The target is MraZ, a bacterial transcriptional regulator. Its site is a largely hydrophobic surface formed by helices, strands and loops, with charged side chains around it. The binder is a helical miniprotein of 63 residues.

Target sequence: MLRRASKRKKSSFTKVSEDKVFLGSYRPSFNLKSRRIALPKKLRDYLATSKIILSFGFEKCIFGFDIKAWEKESARSVGLPLTERSARDIRRFIFSGAEHIKLDDQGRFVIPNSLLEYAQIKKPTIIGAGDHFEIWDESIWQGHKDKLQRVNR

Starting binder: SHFLIRAAFAILMNVYEEAGSGEEGKKAAKEKGEEFLKLFKKHMPEIYEEMLKDYKEFLESLQ

Predicted starting complex, target first:
């Protein structure tokens, strides 16, 4: 029960403290042929259900969301008027690139091939990013980290 | 936190740039980025400053 010591009274066992996000990487088991990947237990513990949303990330990565968080974020784009071409482009990108994904009893799921291709994933790394998680190709993630260490912006 | 809209904006600007060749792609991406900024300023002003920052970073990446 060593992790009980991390359940401090001032944090009141809150998982969403602004500084309690694990910023390291996990190297999950992954079968490239089946495109099946295991979500680390520490990240699974933040999910409301066995359902997540996977979508395009900022860089060459995959965003993963708790379904409740996705609903909140995606609802903001629906407020943009359909009469504006740029609003249609944003909505099409957000919703056409997103998929509902169900985890199995062991916390594994299948990554859609379109997202694997977008993120160029051969060997995945998963990182926690606060209100979402990200799936990266390990080599691409390492290059991104090296760049951040050398460049101030 | 408006990360989905921010992601869409950043990626779409790159898609527009890559769809063109060289300076034509850069020009197209800039025009589209300005269209998006007008959209955000008019209909979603609360994210405008964040999106403007993202646009400036994109412009720097072109050089």
């Amino acid at each position: 029960m060593l992790r009980r010591a991390s359940k401090r009274k001032k944090s009141s066992f809150t998982k969403v403290s602004e500084d309690k996000v694990f910023l390291g990487s996990y190297r999950p088991s992954f079968n490239l042929k089946s495109r099946r990947i295991a979500l680390p237990k520490k990240l699974r513990d933040y999910l409301a259900t066995s359902k997540i949303i996977l979508s395009f990330g900022f860089e060459k990565c995959i965003f993963g969301f708790d379904i409740k968080a996705w609903e909140k974020e995606s609802a903001r784009s629906v407020g943009l008027p359909l009469t504006e071409r740029s609003a249609r482009d944003i909505r099409r990108f957000i919703f056409s690139g997103a998929e509902h994904i169900k985890l199995d009893d062991q916390g594994r799921f299948v990554i859609p091939n379109s997202l694997l291709e977008y993120a160029q994933i051969k060997k995945p790394t998963i990182i926690g990013a606060g209100d979402h998680f990200e799936i990266w190709d390990e080599s691409i993630w390492q290059g991104h980290k090296d760049k951040l260490q050398r460049v101030n912006r | 936190s408006h990360f989905l809209i921010r992601a869409a904006f950043a990626i779409l600007m790159n898609v527009y740039e890559e769809a063109g060749s060289g300076e034509e792609g850069k020009k197209a991406a800039k025009e589209k980025g300005e269209e998006f900024l007008k959209l955000f300023k008019k209909h979603m002003p609360e994210i405008y400053e964040e999106m403007l920052k993202d646009y400036k970073e994109f412009l720097e990446s072109l050089q």

All structures and outcomes here are computed, and none has been confirmed by experiment. Each mutant is built on and compared with the working design, the best so far. Mutated residues belong to the binder, and the partners they touch belong to the target.

Problem. Phe3 packs against target Phe63, Phe65 and Asp131, and Leu39 against Leu80, Glu84, Ser86 and Ala87. Do Phe3 to Leu and Leu39 to Tyr tighten predicted binding?

Solution. No, it is essentially unchanged, so neither is kept. Leu3 still meets Phe63 and Phe65 and adds Phe58, while Tyr39 hydrogen-bonds to the Pro81 backbone but leaves Ser86. The exchanges may simply balance.

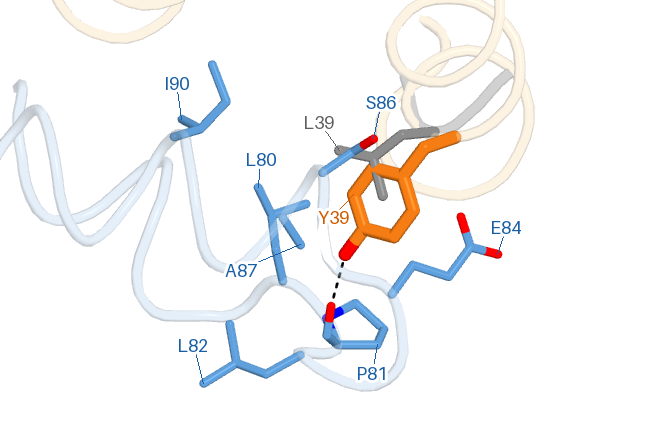
Leu39 to Tyr near target Leu80, Pro81 and Glu84, with the old side chain gray, the new one orange and target residues blue. In every panel, a dashed line is a polar contact in that particular model; only those that persist from model to model count as bonds in the text.

Problem. Ser1 hydrogen-bonds to target Arg76 and Asp131, and Leu39 lies against Leu80 and Ala87. Are Ser1 to Glu and Leu39 to Ile a predicted gain, loss or wash?

Solution. A loss, with no reliable placement of the binder. Glutamate might repel Asp131, or isoleucine's branching might fit poorly.

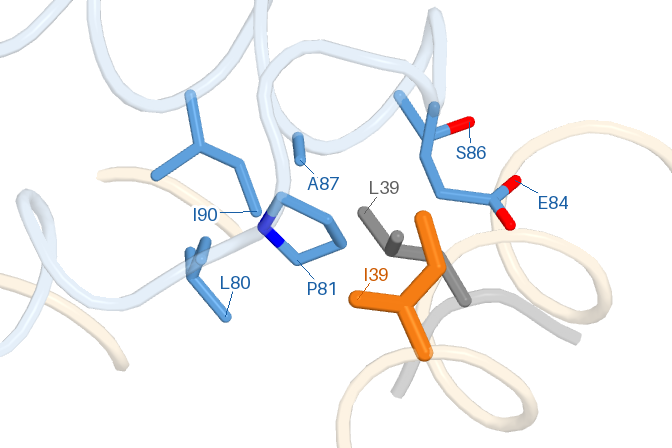
Leu39 to Ile near target Leu80, Glu84 and Ala87.

Problem. His43 rests on target Pro81, next to Leu39 on Leu80. Suppose we make Leu39 to Tyr and His43 to Tyr. Is a poorer binder predicted?

Solution. Yes, and its position becomes uncertain. Tyr39 was tolerated earlier, so two large rings a helical turn apart may crowd each other.

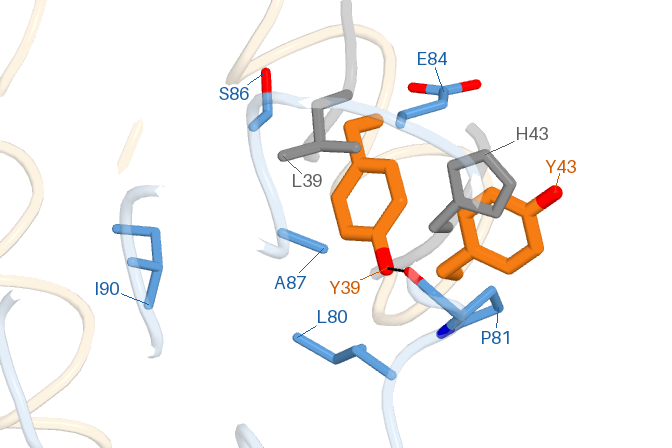
Leu39 to Tyr and His43 to Tyr near target Leu80, Pro81 and Glu84.

Problem. Ala7 touches target Phe58, and Leu39 touches Leu80 and Ala87. Do Ala7 to Leu and Leu39 to Tyr destabilize the modelled complex?

Solution. Yes, and no dependable binding arrangement emerges. Position 7 may lack room for leucine, though that mutation is not tested alone.

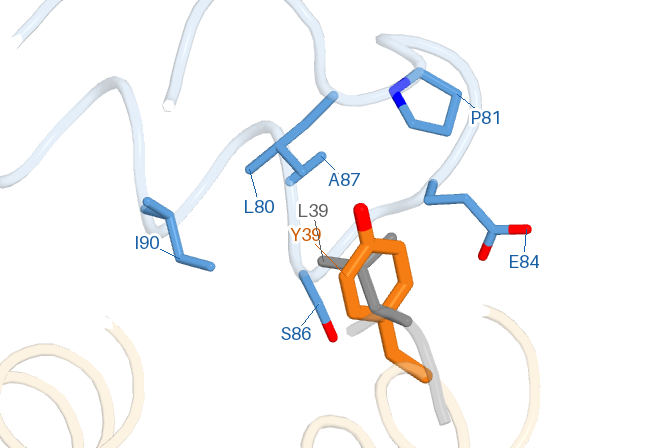
Leu39 to Tyr near target Leu80, Ser86 and Ala87.

Problem. Neither Glu34 nor Lys53 consistently touches the target. Would Glu34 to Lys and Lys53 to Glu be a predicted step backward?

Solution. No, more like standing still, and neither is kept. The new side chains also lack lasting partners, which probably makes the charge swaps harmless.

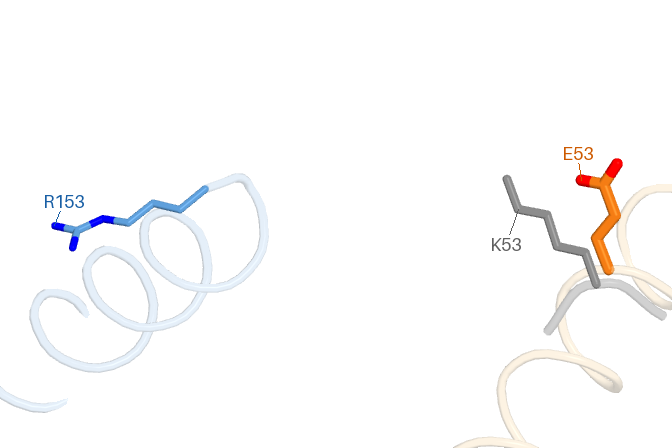
Lys53 to Glu with target Arg153.

Problem. Leu4 nestles among target Phe65, Trp70, Glu73, Ser74 and Ile94, while Lys32 sits near the like-charged Arg85. Do Leu4 to Arg and Lys32 to Pro strengthen predicted binding?

Solution. No, they weaken it, and the binder's placement is unresolved. Burying a charge among oily groups and putting proline in a helix are both plausible causes.

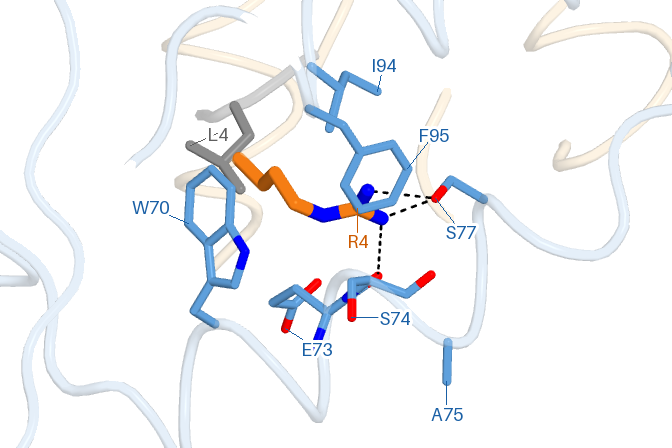
Leu4 to Arg near target Trp70, Glu73 and Ile94.

Problem. Asn14 and Glu46 have no regular target partners. Are Asn14 to Met and Glu46 to Asp a computed gain, loss or wash?

Solution. A gain, and this mutant becomes the working design. Met14 reaches Phe58 and Asp46 forms a salt bridge with Arg76. Binder Met44 also settles against Arg76, while Ser1 loses its hydrogen bonds. Added hydrophobic cover and charge pairing could each contribute.

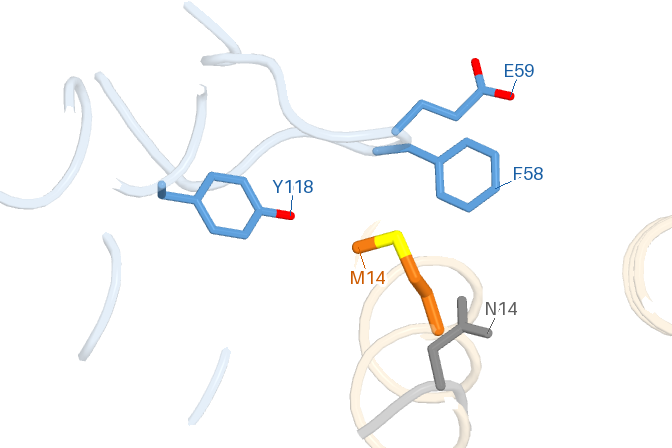
Asn14 to Met near target Phe58, Glu59 and Tyr118.

Problem. Ala10 packs against target Phe58, and Phe40 against Ile90. Suppose we make Ala10 to Gly and Phe40 to Leu. Is a poorer binder expected?

Solution. Yes. Gly10 only grazes Phe58, and Leu40 loses touch with Ile90. The smaller side chains probably leave gaps, and glycine may also loosen the helix.

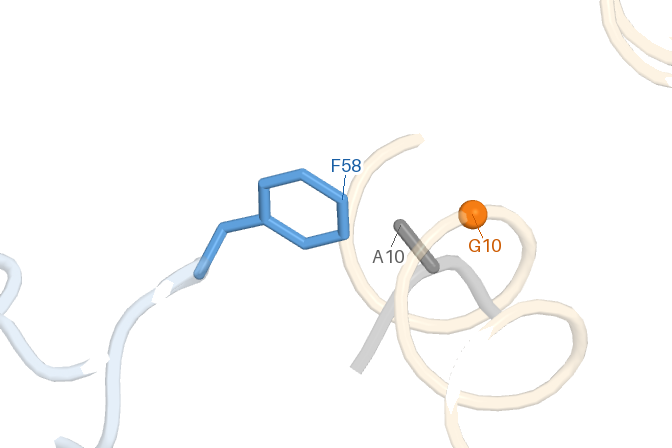
Ala10 to Gly beside target Phe58.

Problem. Glu18 forms a salt bridge with target Lys60, and Met44 lies against Arg76 and Leu80. Do Glu18 to Asp and Met44 to Ile make the predicted association less stable?

Solution. Yes. Asp18 loses Lys60, and Ile44 retains only Leu80. Both replacements seem to have too little reach.

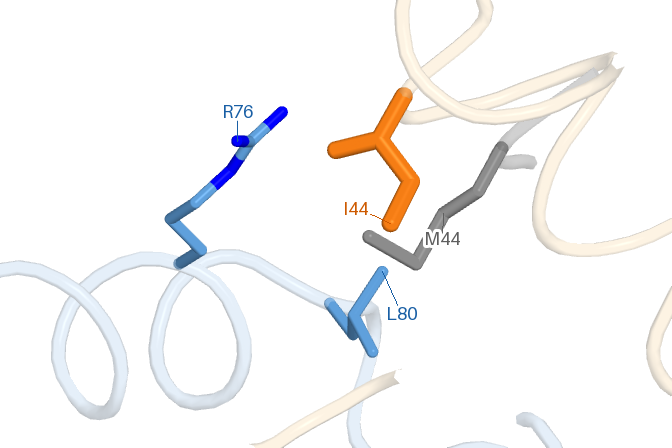
Met44 to Ile near target Arg76 and Leu80.

Problem. Leu4 contacts the patch around target Phe65, Trp70 and Ile94, and Ala10 contacts Phe58. Would Leu4 to Lys and Ala10 to Phe set predicted binding back?

Solution. Yes, it worsens. The binder shifts, leaving Lys4 against Leu80 and Phe10 against Phe58 and Phe93. As with arginine, a charge at position 4 may be unwelcome, though the added ring could also force the move.

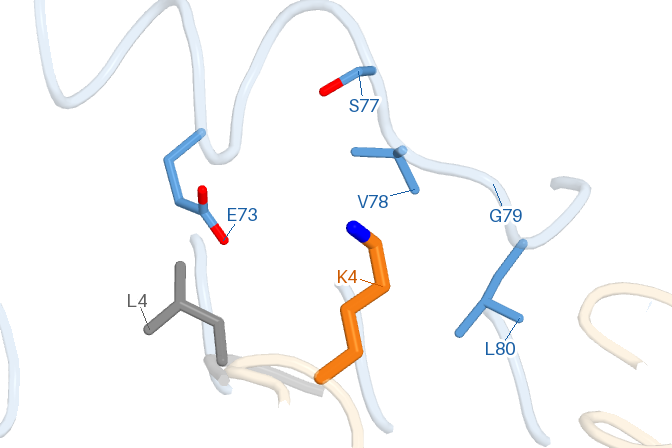
Leu4 to Lys near target Glu73, Ser77 and Leu80, with the old binder overlaid on the new pose.

Problem. Phe9 and Lys53 make no persistent target contact. Do Phe9 to Ala and Lys53 to Arg tighten modelled binding?

Solution. Yes, by a large margin, giving a new working design. Neither new residue engages the target, but the binder repositions: Phe3 now packs against Phe58, Glu73 and Ile94, and Leu4 leaves Phe65. Removing a bulky ring might let the helices settle differently, but the contacts do not establish the cause.

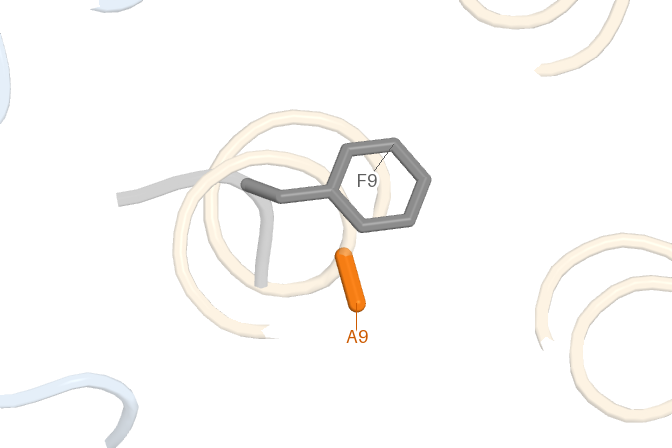
Phe9 to Ala, with no target residue near enough to draw.

Problem. Met14 now touches target Phe93, while His43 rests on Pro81 and hydrogen-bonds to Glu84. Are Met14 to Phe and His43 to Lys a predicted gain, loss or wash?

Solution. A loss. Phe14 adds Tyr118 to its contact with Phe93, while Lys43 keeps only Pro81. A flexible chain may suit this loop less well than a ring, or Phe14 may be too rigid.

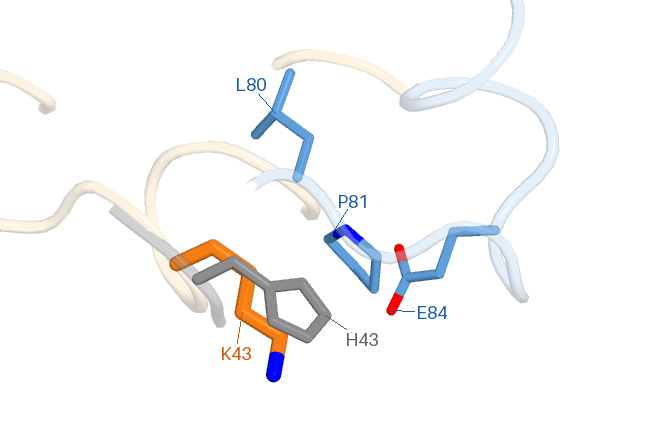
His43 to Lys near target Leu80, Pro81 and Glu84.

Problem. Glu35 sits near the like-charged target Asp89, and Met44 touches Arg76 and Leu80. Suppose we make Glu35 to Lys and Met44 to Phe. Is a poorer binder predicted?

Solution. Yes, a much poorer one, with no trustworthy placement. Lysine ought to ease the repulsion, so suspicion falls, without proof, on the stiff ring at position 44.

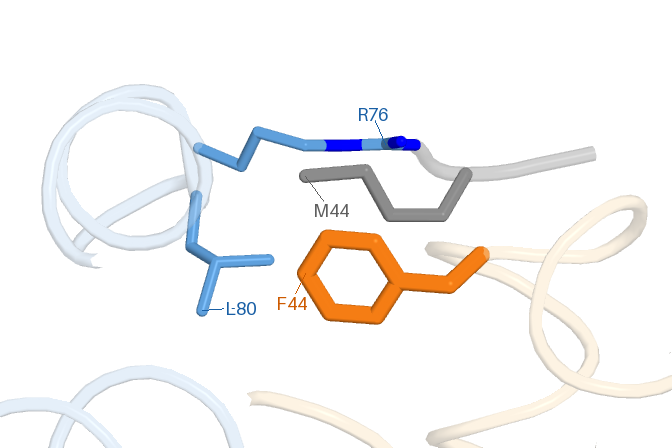
Met44 to Phe near target Arg76 and Leu80.

Problem. Leu4 now lies against target Arg76 and Ser77, and Met44 against Arg76 and Leu80. Do Leu4 to Ile and Met44 to Gln destabilize the computed complex?

Solution. No, stability is about the same, and the working design stays. Ile4 adds Leu80 and Ile90, while Gln44 keeps Leu80 and hydrogen-bonds to Arg76. Glutamine's slender shape may let it stand in for methionine.

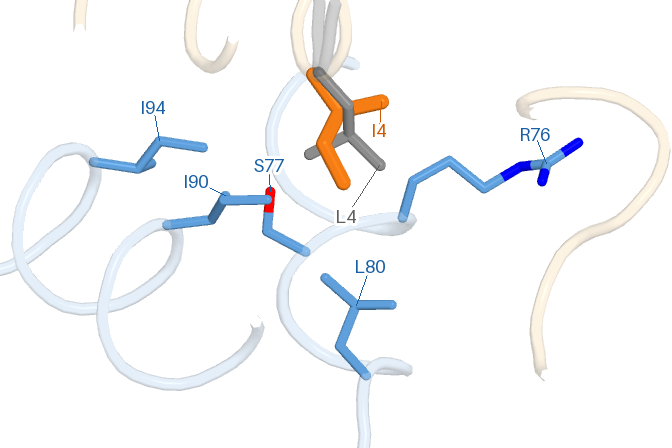
Leu4 to Ile near target Arg76, Ser77, Leu80 and Ile90.

Problem. Ala7 fits against target Phe58, Phe93 and Ile94, and His43 meets Pro81 and Glu84. Would Ala7 to Leu and His43 to Tyr be a predicted step backward?

Solution. Yes, a large one. Tyr43 holds only Pro81. Leu7 adds Ile90, but binder Ala10 and Ile11 lose Phe93, suggesting that leucine props the helix away from the surface.

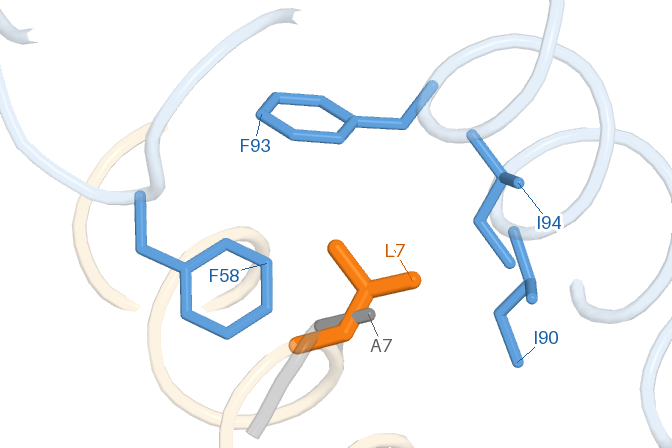
Ala7 to Leu near target Phe58, Ile90, Phe93 and Ile94.

Problem. Phe3 sits among target Phe58, Phe65, Glu73 and Ile94, and His43 meets Pro81 and Glu84. Do Phe3 to Tyr and His43 to Leu tighten predicted binding?

Solution. No, it is far weaker. Tyr3 keeps the same neighbours, Leu43 touches only Pro81, and binder Leu39 loses Leu80. A buried hydroxyl or the missing ring at position 43 could be costly, though these modest contact changes hardly explain so large a drop.

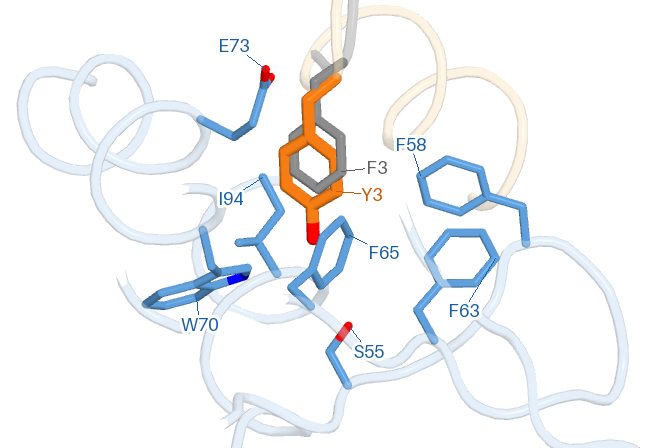
Phe3 to Tyr near target Phe58, Phe65, Glu73 and Ile94.

Problem. Arg6 leans on target Phe58, and His43 meets Pro81 and Glu84. Are Arg6 to Gln and His43 to Tyr a predicted gain, loss or wash?

Solution. A gain, and both are kept. Gln6 stays on Phe58, and Tyr43 packs against Pro81 and Glu84 without histidine's hydrogen bond. The broader ring may cover this loop well, though Gln6 could deserve the credit. The earlier setbacks involving Tyr43 may therefore reflect its companion mutations.

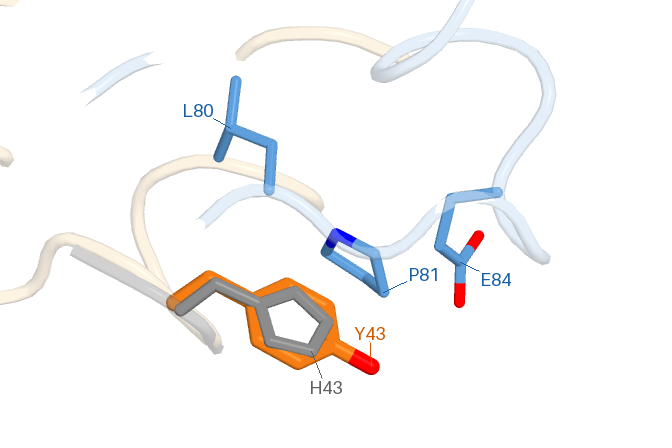
His43 to Tyr near target Leu80, Pro81 and Glu84.

This mutant is the best overall, with a confidently modelled interface and far better predicted binding than the start. It carries Arg6 to Gln, Phe9 to Ala, Asn14 to Met, His43 to Tyr, Glu46 to Asp and Lys53 to Arg.

Final binder: SHFLIQAAAAILMMVYEEAGSGEEGKKAAKEKGEEFLKLFKKYMPDIYEEMLRDYKEFLESLQ

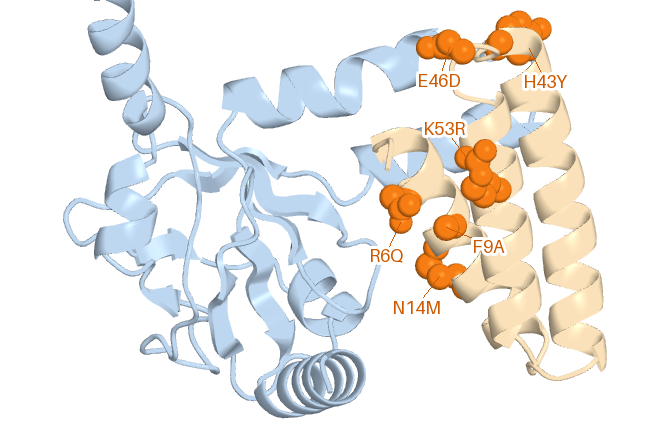
The final complex, with the target pale blue, the binder pale orange and side chains that differ from the start as orange spheres.

The predictions favor a binder whose first helix lies close against target Phe58, Phe93 and Ile94, with phenylalanine at position 3, an aliphatic residue at 4, alanines at 7 and 10, and hydrophobic Ile11 and Met14. On the second helix, binder Phe36, Leu39 and Phe40 cover the stretch from target Leu80 to Ile90, and a ring at 43 meets Pro81. Target Arg76 appears to suit a slender side chain at binder position 44 and aspartate at 46. Positions without direct contact, such as 9 and 53, can matter too.

Because mutations came in pairs, the cautions are inferences. The predictions argue against positive charge at binder position 4, extra bulk at 7, a hydroxyl on the ring at 3, smaller residues at 10 and 40, branched or aromatic residues at 44, and proline within a helix.